Tuning a nanobody against Bacteroidota RlpA

The most distinctive residue of this site is a lysine on a strand, which the starting nanobody met with a salt bridge, a hydrogen bond and an aromatic ring. It belongs to the probable endolytic peptidoglycan transglycosylase RlpA from Bacteroidota. All structures and outcomes here were computed, and none was measured in an assay.

Target sequence: MLTTRYIRNLTLLAGCLFCLCSCARKITESGKASYYADKFEGRRTASGEKFHQRKLTAAHRTLPFGTKVKVINLANGRSVKVRINDRGPFVQGRIIDLSKKGARKLGIINTGVAPVEIKYKKRK

Starting nanobody: QVQLQESGGGLVQAGGSLRLSCAASGRPISSLELGWYRQAPGKERELVATIFRNGVTLYADSVRGRFTIARDNAKNTVYLQMNSLNPEDTAVYYCNAIYNYGGGSDADEYWGQGTQVTVSS

A model of the two together, with the target as the first chain:
């Protein structure tokens, strides 16, 4: 009876450890966000798809294409979720360039740029 | 098109204060995103502070509450007031300016040559 209880408890602990390892780590990155100028409408992104200001997409230097990212405007507290489909920005301190739809939801159309945090799950 | 000249660096004892200045030419600083970066020996260059065109500021966590970025449009100059300095603030400090061509990935980026700040214990 005691041996069975220990085995069940070890299984629960192993399951919890495995669950913790399989719960993806959330990564937070801080920096500046901007958004695409209208001249980029219809151009091919680095992922090969056409860029559209009306879609919730963004550029990031290194995240795999298709990565879902939550962007939080630290000046106003607004947030938006976007999908990475392009590379950049390459300006020092900038970490993400948004479509205009993303920028509007984030409240940065008039400012052009804002301090942000971005959050995403680490992928293999 | 934009030239940046830093001044105000030097040697200061721990707990002391310095004010860095960055005089800009070529564009009004009211049209620029302005910032200070620093690089300590053996470390990568890091953001210290930014002031955006609309006056919003951003600070590195390590300097929040001790450093203040400000600008004087009439003098075309951006400042970094550094208070409560400690030896870990020792670095070359660089002024940075960015002209953004209407929201987007294209921007012109400008750097000063840097000014040394040394904080003795």
């Amino acid at each position: 009876m005691l041996t069975t209880r220990y085995i069940r408890n070890l299984t629960l602990l192993a399951g919890c450890l495995f669950c913790l390892c399989s719960c993806a780590r959330k990564i937070t990155e801080s920096g500046k966000a901007s958004y695409y100028a209208d001249k980029f409408e219809g151009r091919r992104t680095a992922s090969g798809e056409k860029f559209h200001q009306r879609k919730l997409t963004a550029a990031h230097r290194t995240l795999p294409f298709g990565t879902k990212v939550k962007v939080i405007n630290l000046a106003n507290g607004r947030s938006v979720k976007v999908r990475i489909n392009d590379r950049g920005p390459f300006v020092q301190g900038r970490i993400i360039d948004l479509s205009k739809k993303g920028a509007r939801k984030l409240g940065i159309i008039n400012t052009g740029v804002a301090p942000v945090e971005i959050k995403y799950k680490k992928r293999k | 098109q934009v030239q940046l000249q830093e001044s105000g660096g030097g040697l200061v004892q721990a707990g002391g204060s310095l004010r860095l200045s960055c005089a800009a030419s070529g564009r009004p600083i009211s049209s620029l995103e302005l910032g200070w970066y620093r690089q300590a020996p053996g470390k990568e260059r890091e953001l210290v502070a930014t002031i955006f065109r609309n006056g919003v500021t951003l600070y590195a966590d390590s300097v929040r509450g001790r450093f203040t970025i400000a600008r004087d449009n009439a003098k075309n100059t951006v400042y970094l007031q550094m208070n409560s300095l400690n030896p870990e603030d020792t670095a070359v400090y660089y002024c940075n300016a960015i002209y953004n061509y209407g929201g987007g990935s294209d921007a012109d980026e400008y750097w000063g040559q840097g000014t040394q700040v040394t904080v003795s214990s």

Numbering runs sequentially along each chain, without an antibody scheme. That lysine, target Lys32, paired with binder Glu33 in CDR1, which also reached target Arg94. CDR2 covered the target's Val113, Ala114 and Pro115, while CDR3 and the framework met its Val91 and Gln92. The starting design was the initial running best.

The first trial, G104L, was predicted to be severely damaging. Binder Gly104 in CDR3 had only grazed target Ser34, Tyr35 and Arg94, yet leucine there left no reliable binding pose. The loop may have needed glycine's small size or backbone freedom.

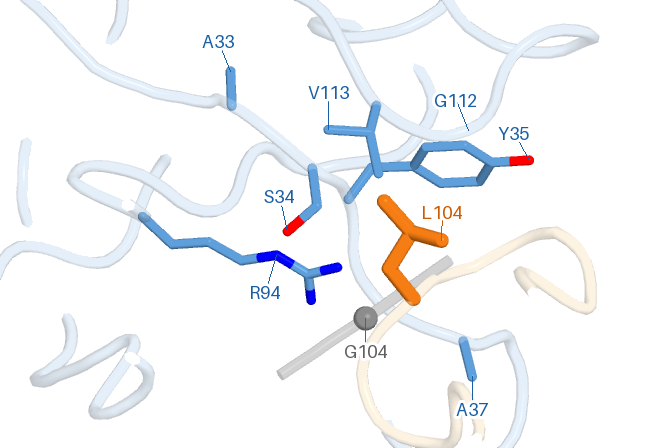
G104L near target Ser34, Tyr35 and Arg94, with the old side chain gray, the new one orange and target residues blue. The close-ups each come from a single predicted structure, whose polar contacts are dashed; the text follows the consensus of the predictions, so the two can differ.

F52Q with E109K was also predicted to be severely damaging. Binder Phe52 in CDR2 had rested on target Lys32, Val113, Ala114 and Pro115, and Glu109 in CDR3 had hydrogen-bonded to the backbone of target Gln92. No dependable pose emerged. Either a polar amide on a greasy patch or the charge reversal could have been responsible.

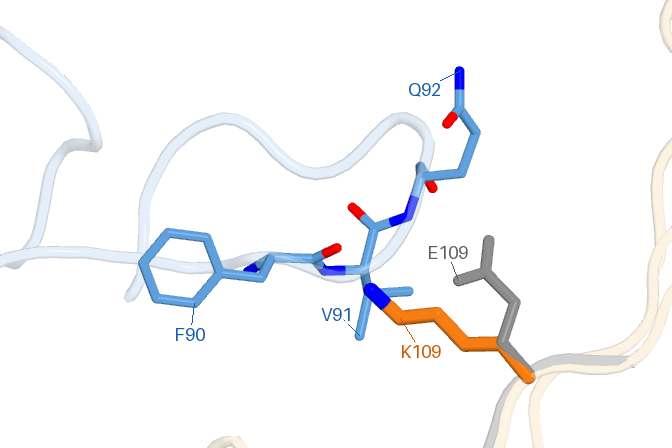
E109K near target Phe90, Val91 and Gln92, with the variant laid onto the earlier pose.

For F52W alone, the predicted damage was again severe. The complex could not be modelled convincingly with tryptophan in place of binder Phe52. Both are aromatic, which suggests that the larger ring system did not fit against target Lys32 and Val113 through Pro115.

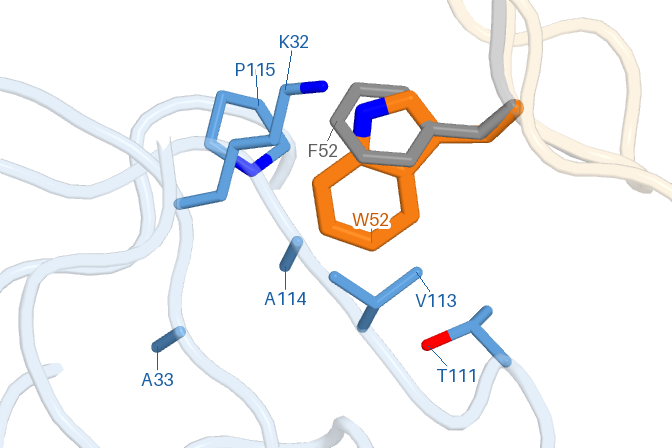
F52W near target Lys32, Val113, Ala114 and Pro115, superimposed on the earlier pose.

Combining G104M with E109H was predicted to be highly damaging. This put bulk at the same CDR3 glycine and removed the carboxylate that had bonded to target Gln92. With no trustworthy pose, the two effects could not be separated.

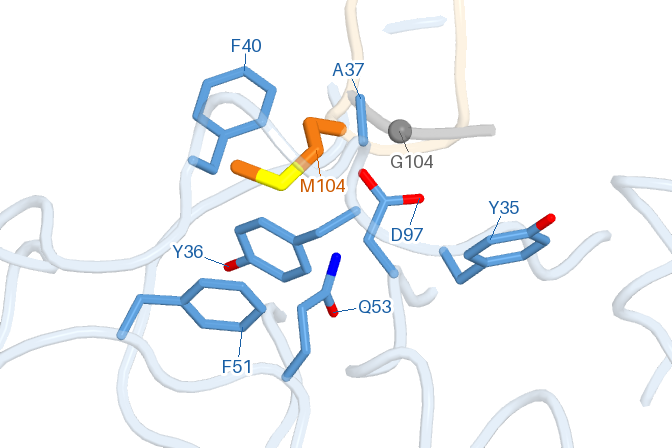
G104M near target Tyr35, Tyr36, Ala37 and Phe40, overlaid on the earlier pose.

The next trial, T50L with F52L, was predicted to be severely damaging, and the starting design remained the running best. Binder Thr50 in CDR2 had both touched and hydrogen-bonded to target Lys32, and leucine has no hydroxyl for that bond. The ring at 52 went too, however, and no credible pose was available to apportion blame.

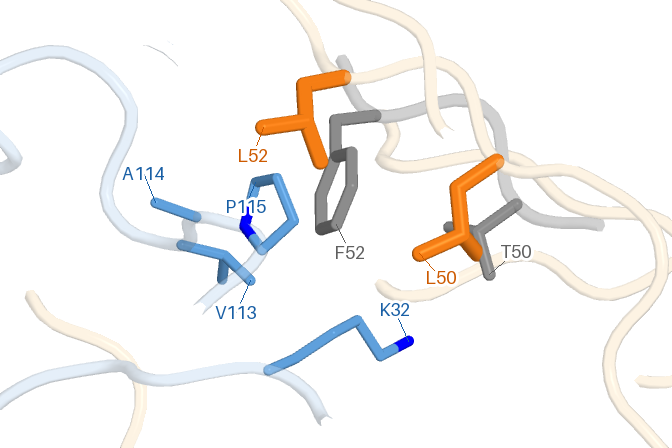
T50L and F52L near target Lys32, Val113, Ala114 and Pro115.

L58M with S105R was predicted to be strongly advantageous and became the running best. In CDR2, Leu58 had touched only target Pro115, whereas methionine also reached Gly31 and Lys32. In CDR3, Ser105 had merely brushed target Phe40 and Asp97. Arginine lay against Tyr36, Phe40 and Asp97, formed a salt bridge with Asp97 and hydrogen-bonded to the backbone of Arg87, while its own backbone bonded to that of target Tyr35. A long, positively charged side chain suits a pocket of aromatic rings and acid, although this trial could not divide the credit between the substitutions.

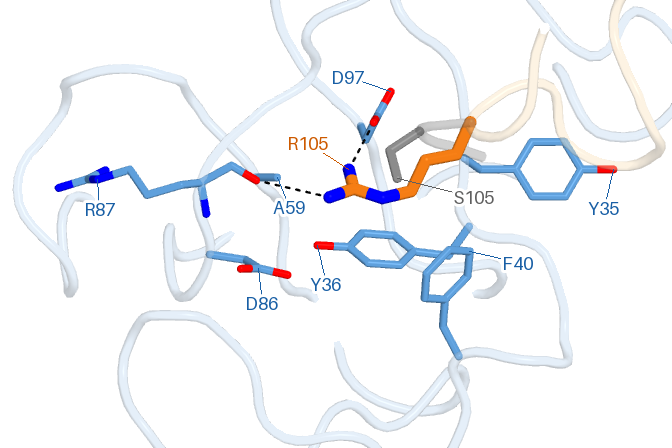
S105R among target Tyr35, Tyr36, Phe40, Asp86, Arg87 and Asp97.

The pair S31T and I98V was predicted to be advantageous and was carried forward. Binder position 31 in CDR1 had no lasting target contact with either side chain. In CDR3, Ile98 had skimmed target Lys32, Val91, Gln92 and Arg94, and valine skimmed only Val91 and Arg94. These contacts did not explain the gain.

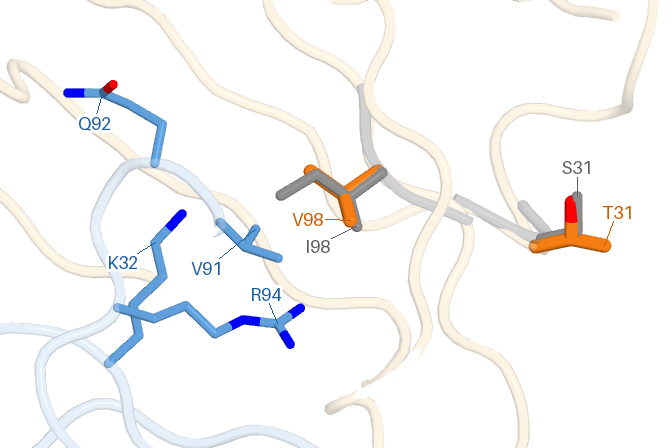
I98V and S31T, shown with target Lys32, Val91, Gln92 and Arg94.

V56Y with M58S was predicted to be tolerated, about level with the running best, and was not kept. Tyrosine at 56 in CDR2 met target Ala75 and Pro115, as valine had. Serine at 58 gave up methionine's contacts except for a faint one with Pro115, and binder Tyr37 in the framework lost its hydrogen bond to target Lys32. The larger tyrosine may have offset these losses, but it was never tried alone.

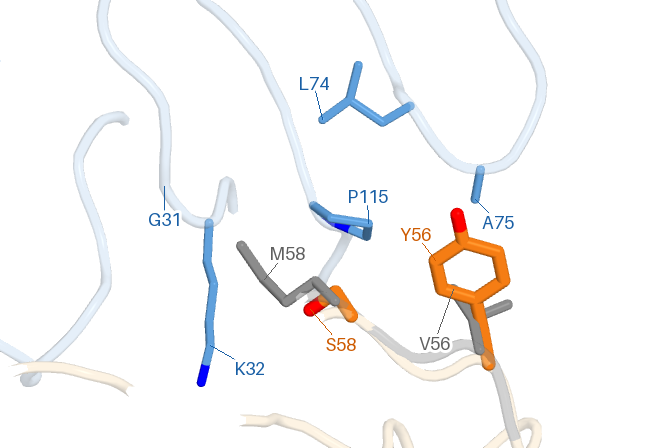
V56Y and M58S near target Gly31, Lys32, Ala75 and Pro115.

G104L, tried on the current running best, was predicted to be damaging. By now the backbone of binder Gly104 was hydrogen-bonded to target Arg94. Leucine touched target Ala37 instead, and binder Glu33 also lost its salt bridge to Arg94. A small hydrophobic contact apparently could not repay two polar ones.

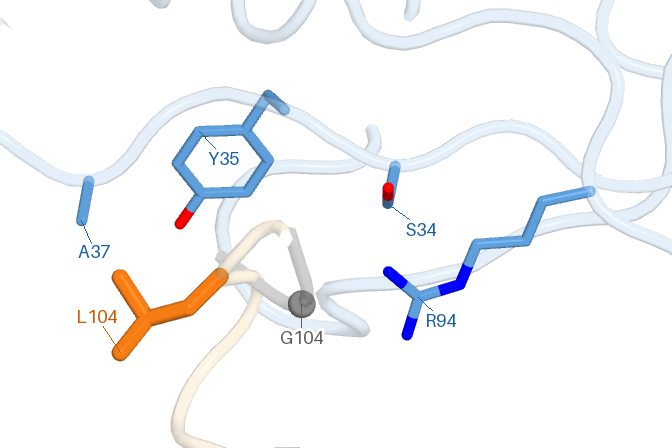
G104L near target Ser34, Tyr35, Ala37 and Arg94.

Nearby in CDR3, G102I was predicted to be damaging as well. Gly102 had made no persistent contact, while isoleucine reached target Ala37 and binder Tyr101 settled against target Ser34, Val91 and Arg94. However, binder Asn100 and Gly104 both lost their hydrogen bonds to Arg94, and Arg105 left target Tyr36. The glycine had probably helped shape the loop for its neighbors.

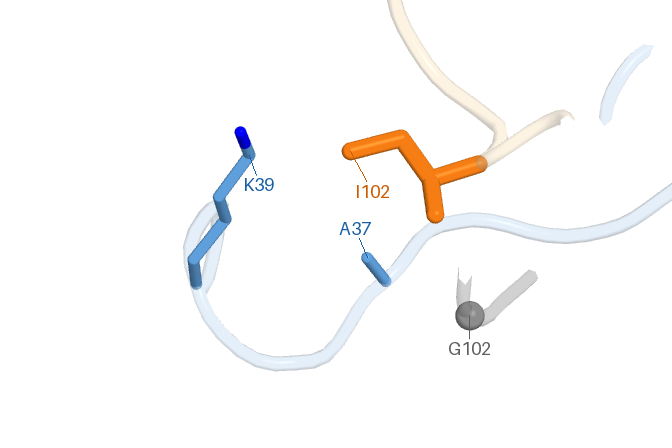
G102I near target Ala37 and Lys39, with the old binder laid onto the new pose.

The prediction for M58N was that it would be damaging. Binder Met58 had spanned target Gly31, Lys32 and Pro115, and asparagine kept only Pro115. A short polar side chain seemed a poor cover for this stretch, at least with valine still at 56.

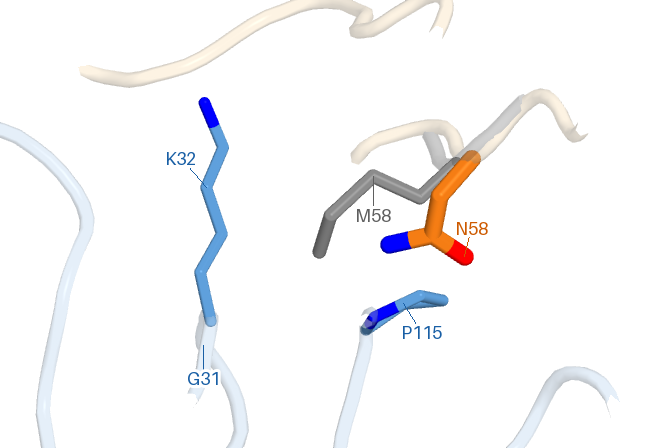
M58N near target Gly31, Lys32 and Pro115.

Restoring the original leucine, M58L, was likewise predicted to be damaging, so methionine stayed. Leucine held target Gly31 and Pro115 but missed Lys32. Hydrophobicity alone was evidently not enough, and methionine's longer, unbranched chain probably lay better across the strands.

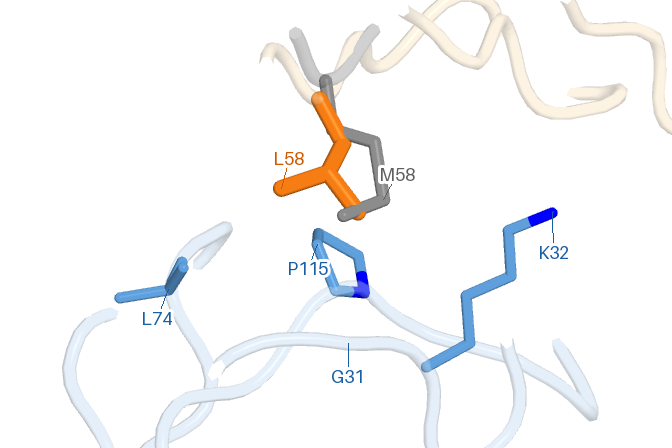
M58L near target Gly31, Lys32, Leu74 and Pro115.

On its own, F52L was predicted to be advantageous, and it became the running best. Leucine kept target Val113 and Ala114 while releasing Lys32 and Pro115, and binder Met58 traded target Lys32 for Ser30. The gain despite reduced coverage suggests that a compact hydrophobe fitted better. It also cast suspicion on T50L in the earlier pairing, though the background had since changed.

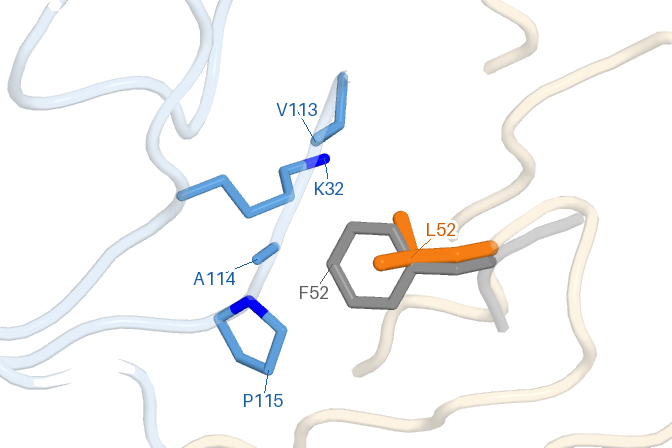
F52L near target Lys32, Val113, Ala114 and Pro115.

M58D together with G103F was predicted to be severely damaging. Binder Met58 had covered target Ser30, Gly31 and Pro115, and Gly103 in CDR3 had shared a backbone hydrogen bond with target Tyr35. The variant yielded no reliable pose. A charge against the proline and a ring in the glycine-rich loop were both plausible causes.

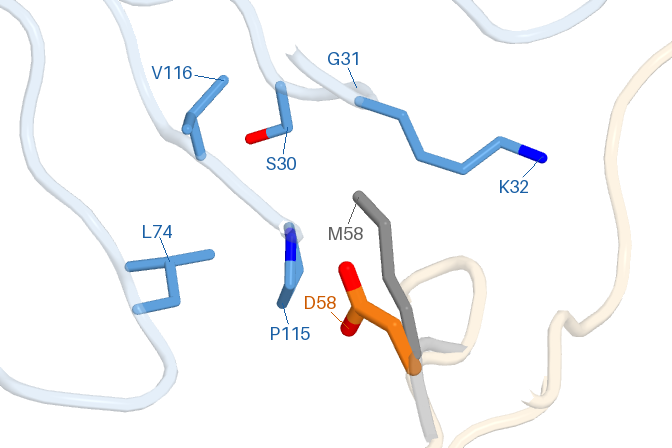
M58D near target Ser30, Gly31, Lys32 and Pro115, with the variant placed on the earlier pose.

N100G with G103N was predicted to be highly damaging. At 100 in CDR3, glycine still hydrogen-bonded to target Arg94, now through its backbone. Asn103 exchanged the bond to target Tyr35 for contact with Ala37, and binder Tyr101 found target Thr111 and Gly112. Meanwhile binder Gly104 lost its bond to Arg94, and Arg105 lost both its backbone bond to Tyr35 and its packing against Asp97. The loop appeared to have shifted, though neither substitution could be singled out.

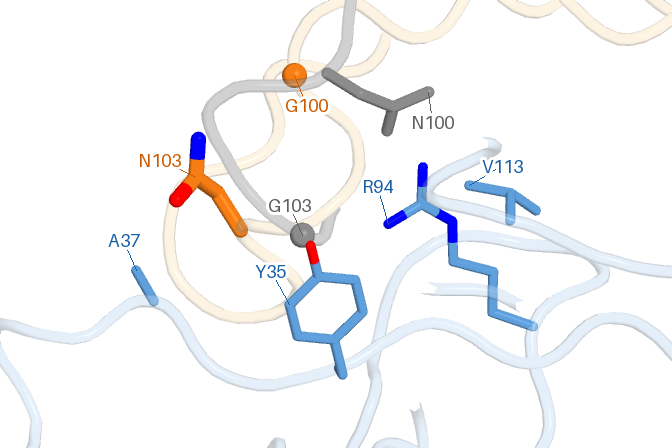
N100G and G103N near target Tyr35, Ala37, Arg94 and Val113.

D106E was predicted to be tolerated, with essentially no change, and was not adopted. Glutamate at this CDR3 position kept aspartate's salt bridge to target Lys39 and added contact with Phe40 in the same helix. Either acid seemed able to reach the flexible lysine.

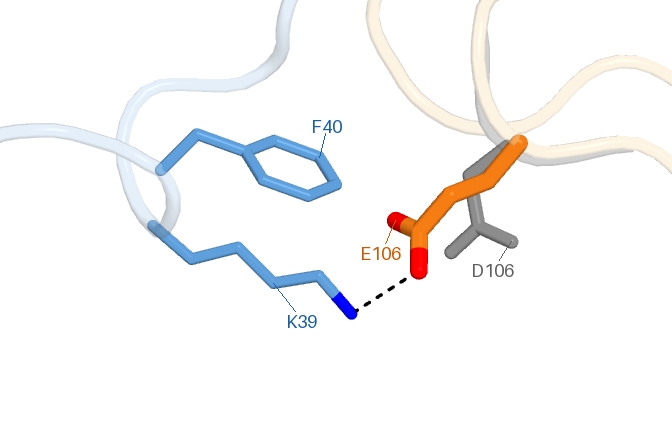
D106E near target Lys39 and Phe40.

The best design overall carried S31T, F52L, L58M, I98V and S105R. It was predicted to bind far better than the start, with a confidently modelled interface.

Final nanobody: QVQLQESGGGLVQAGGSLRLSCAASGRPISTLELGWYRQAPGKERELVATILRNGVTMYADSVRGRFTIARDNAKNTVYLQMNSLNPEDTAVYYCNAVYNYGGGRDADEYWGQGTQVTVSS

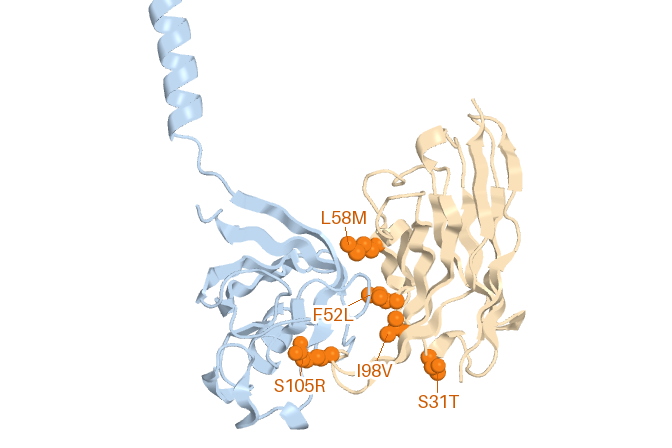
The whole final complex, with the target pale blue, the binder pale orange and side chains that differ from the start as orange spheres.

The predictions favor a binder that surrounds target Lys32 with polar partners, here Glu33, Tyr37 and Thr50. Beside them, the target's Val113 to Pro115 patch and adjoining strand suit modest hydrophobes, with leucine at binder 52 and methionine at 58. Tryptophan at 52 is disfavored, as are asparagine and leucine at 58. On the target's Val91 and Gln92 loop, the best model retained binder Val98, Glu109 and Trp111, though none was tested alone.

In CDR3, the predictions favor arginine at 105, lying against target Tyr36 and Phe40 and pairing with Asp86 and Asp97, and either acid at 106 for target Lys39. They also favor keeping Asn100 and the glycines at 102 to 104, which appear to let the loop hydrogen-bond to target Tyr35 and Arg94. Side chains on those glycines are best avoided, since every variant that added one was predicted to bind worse.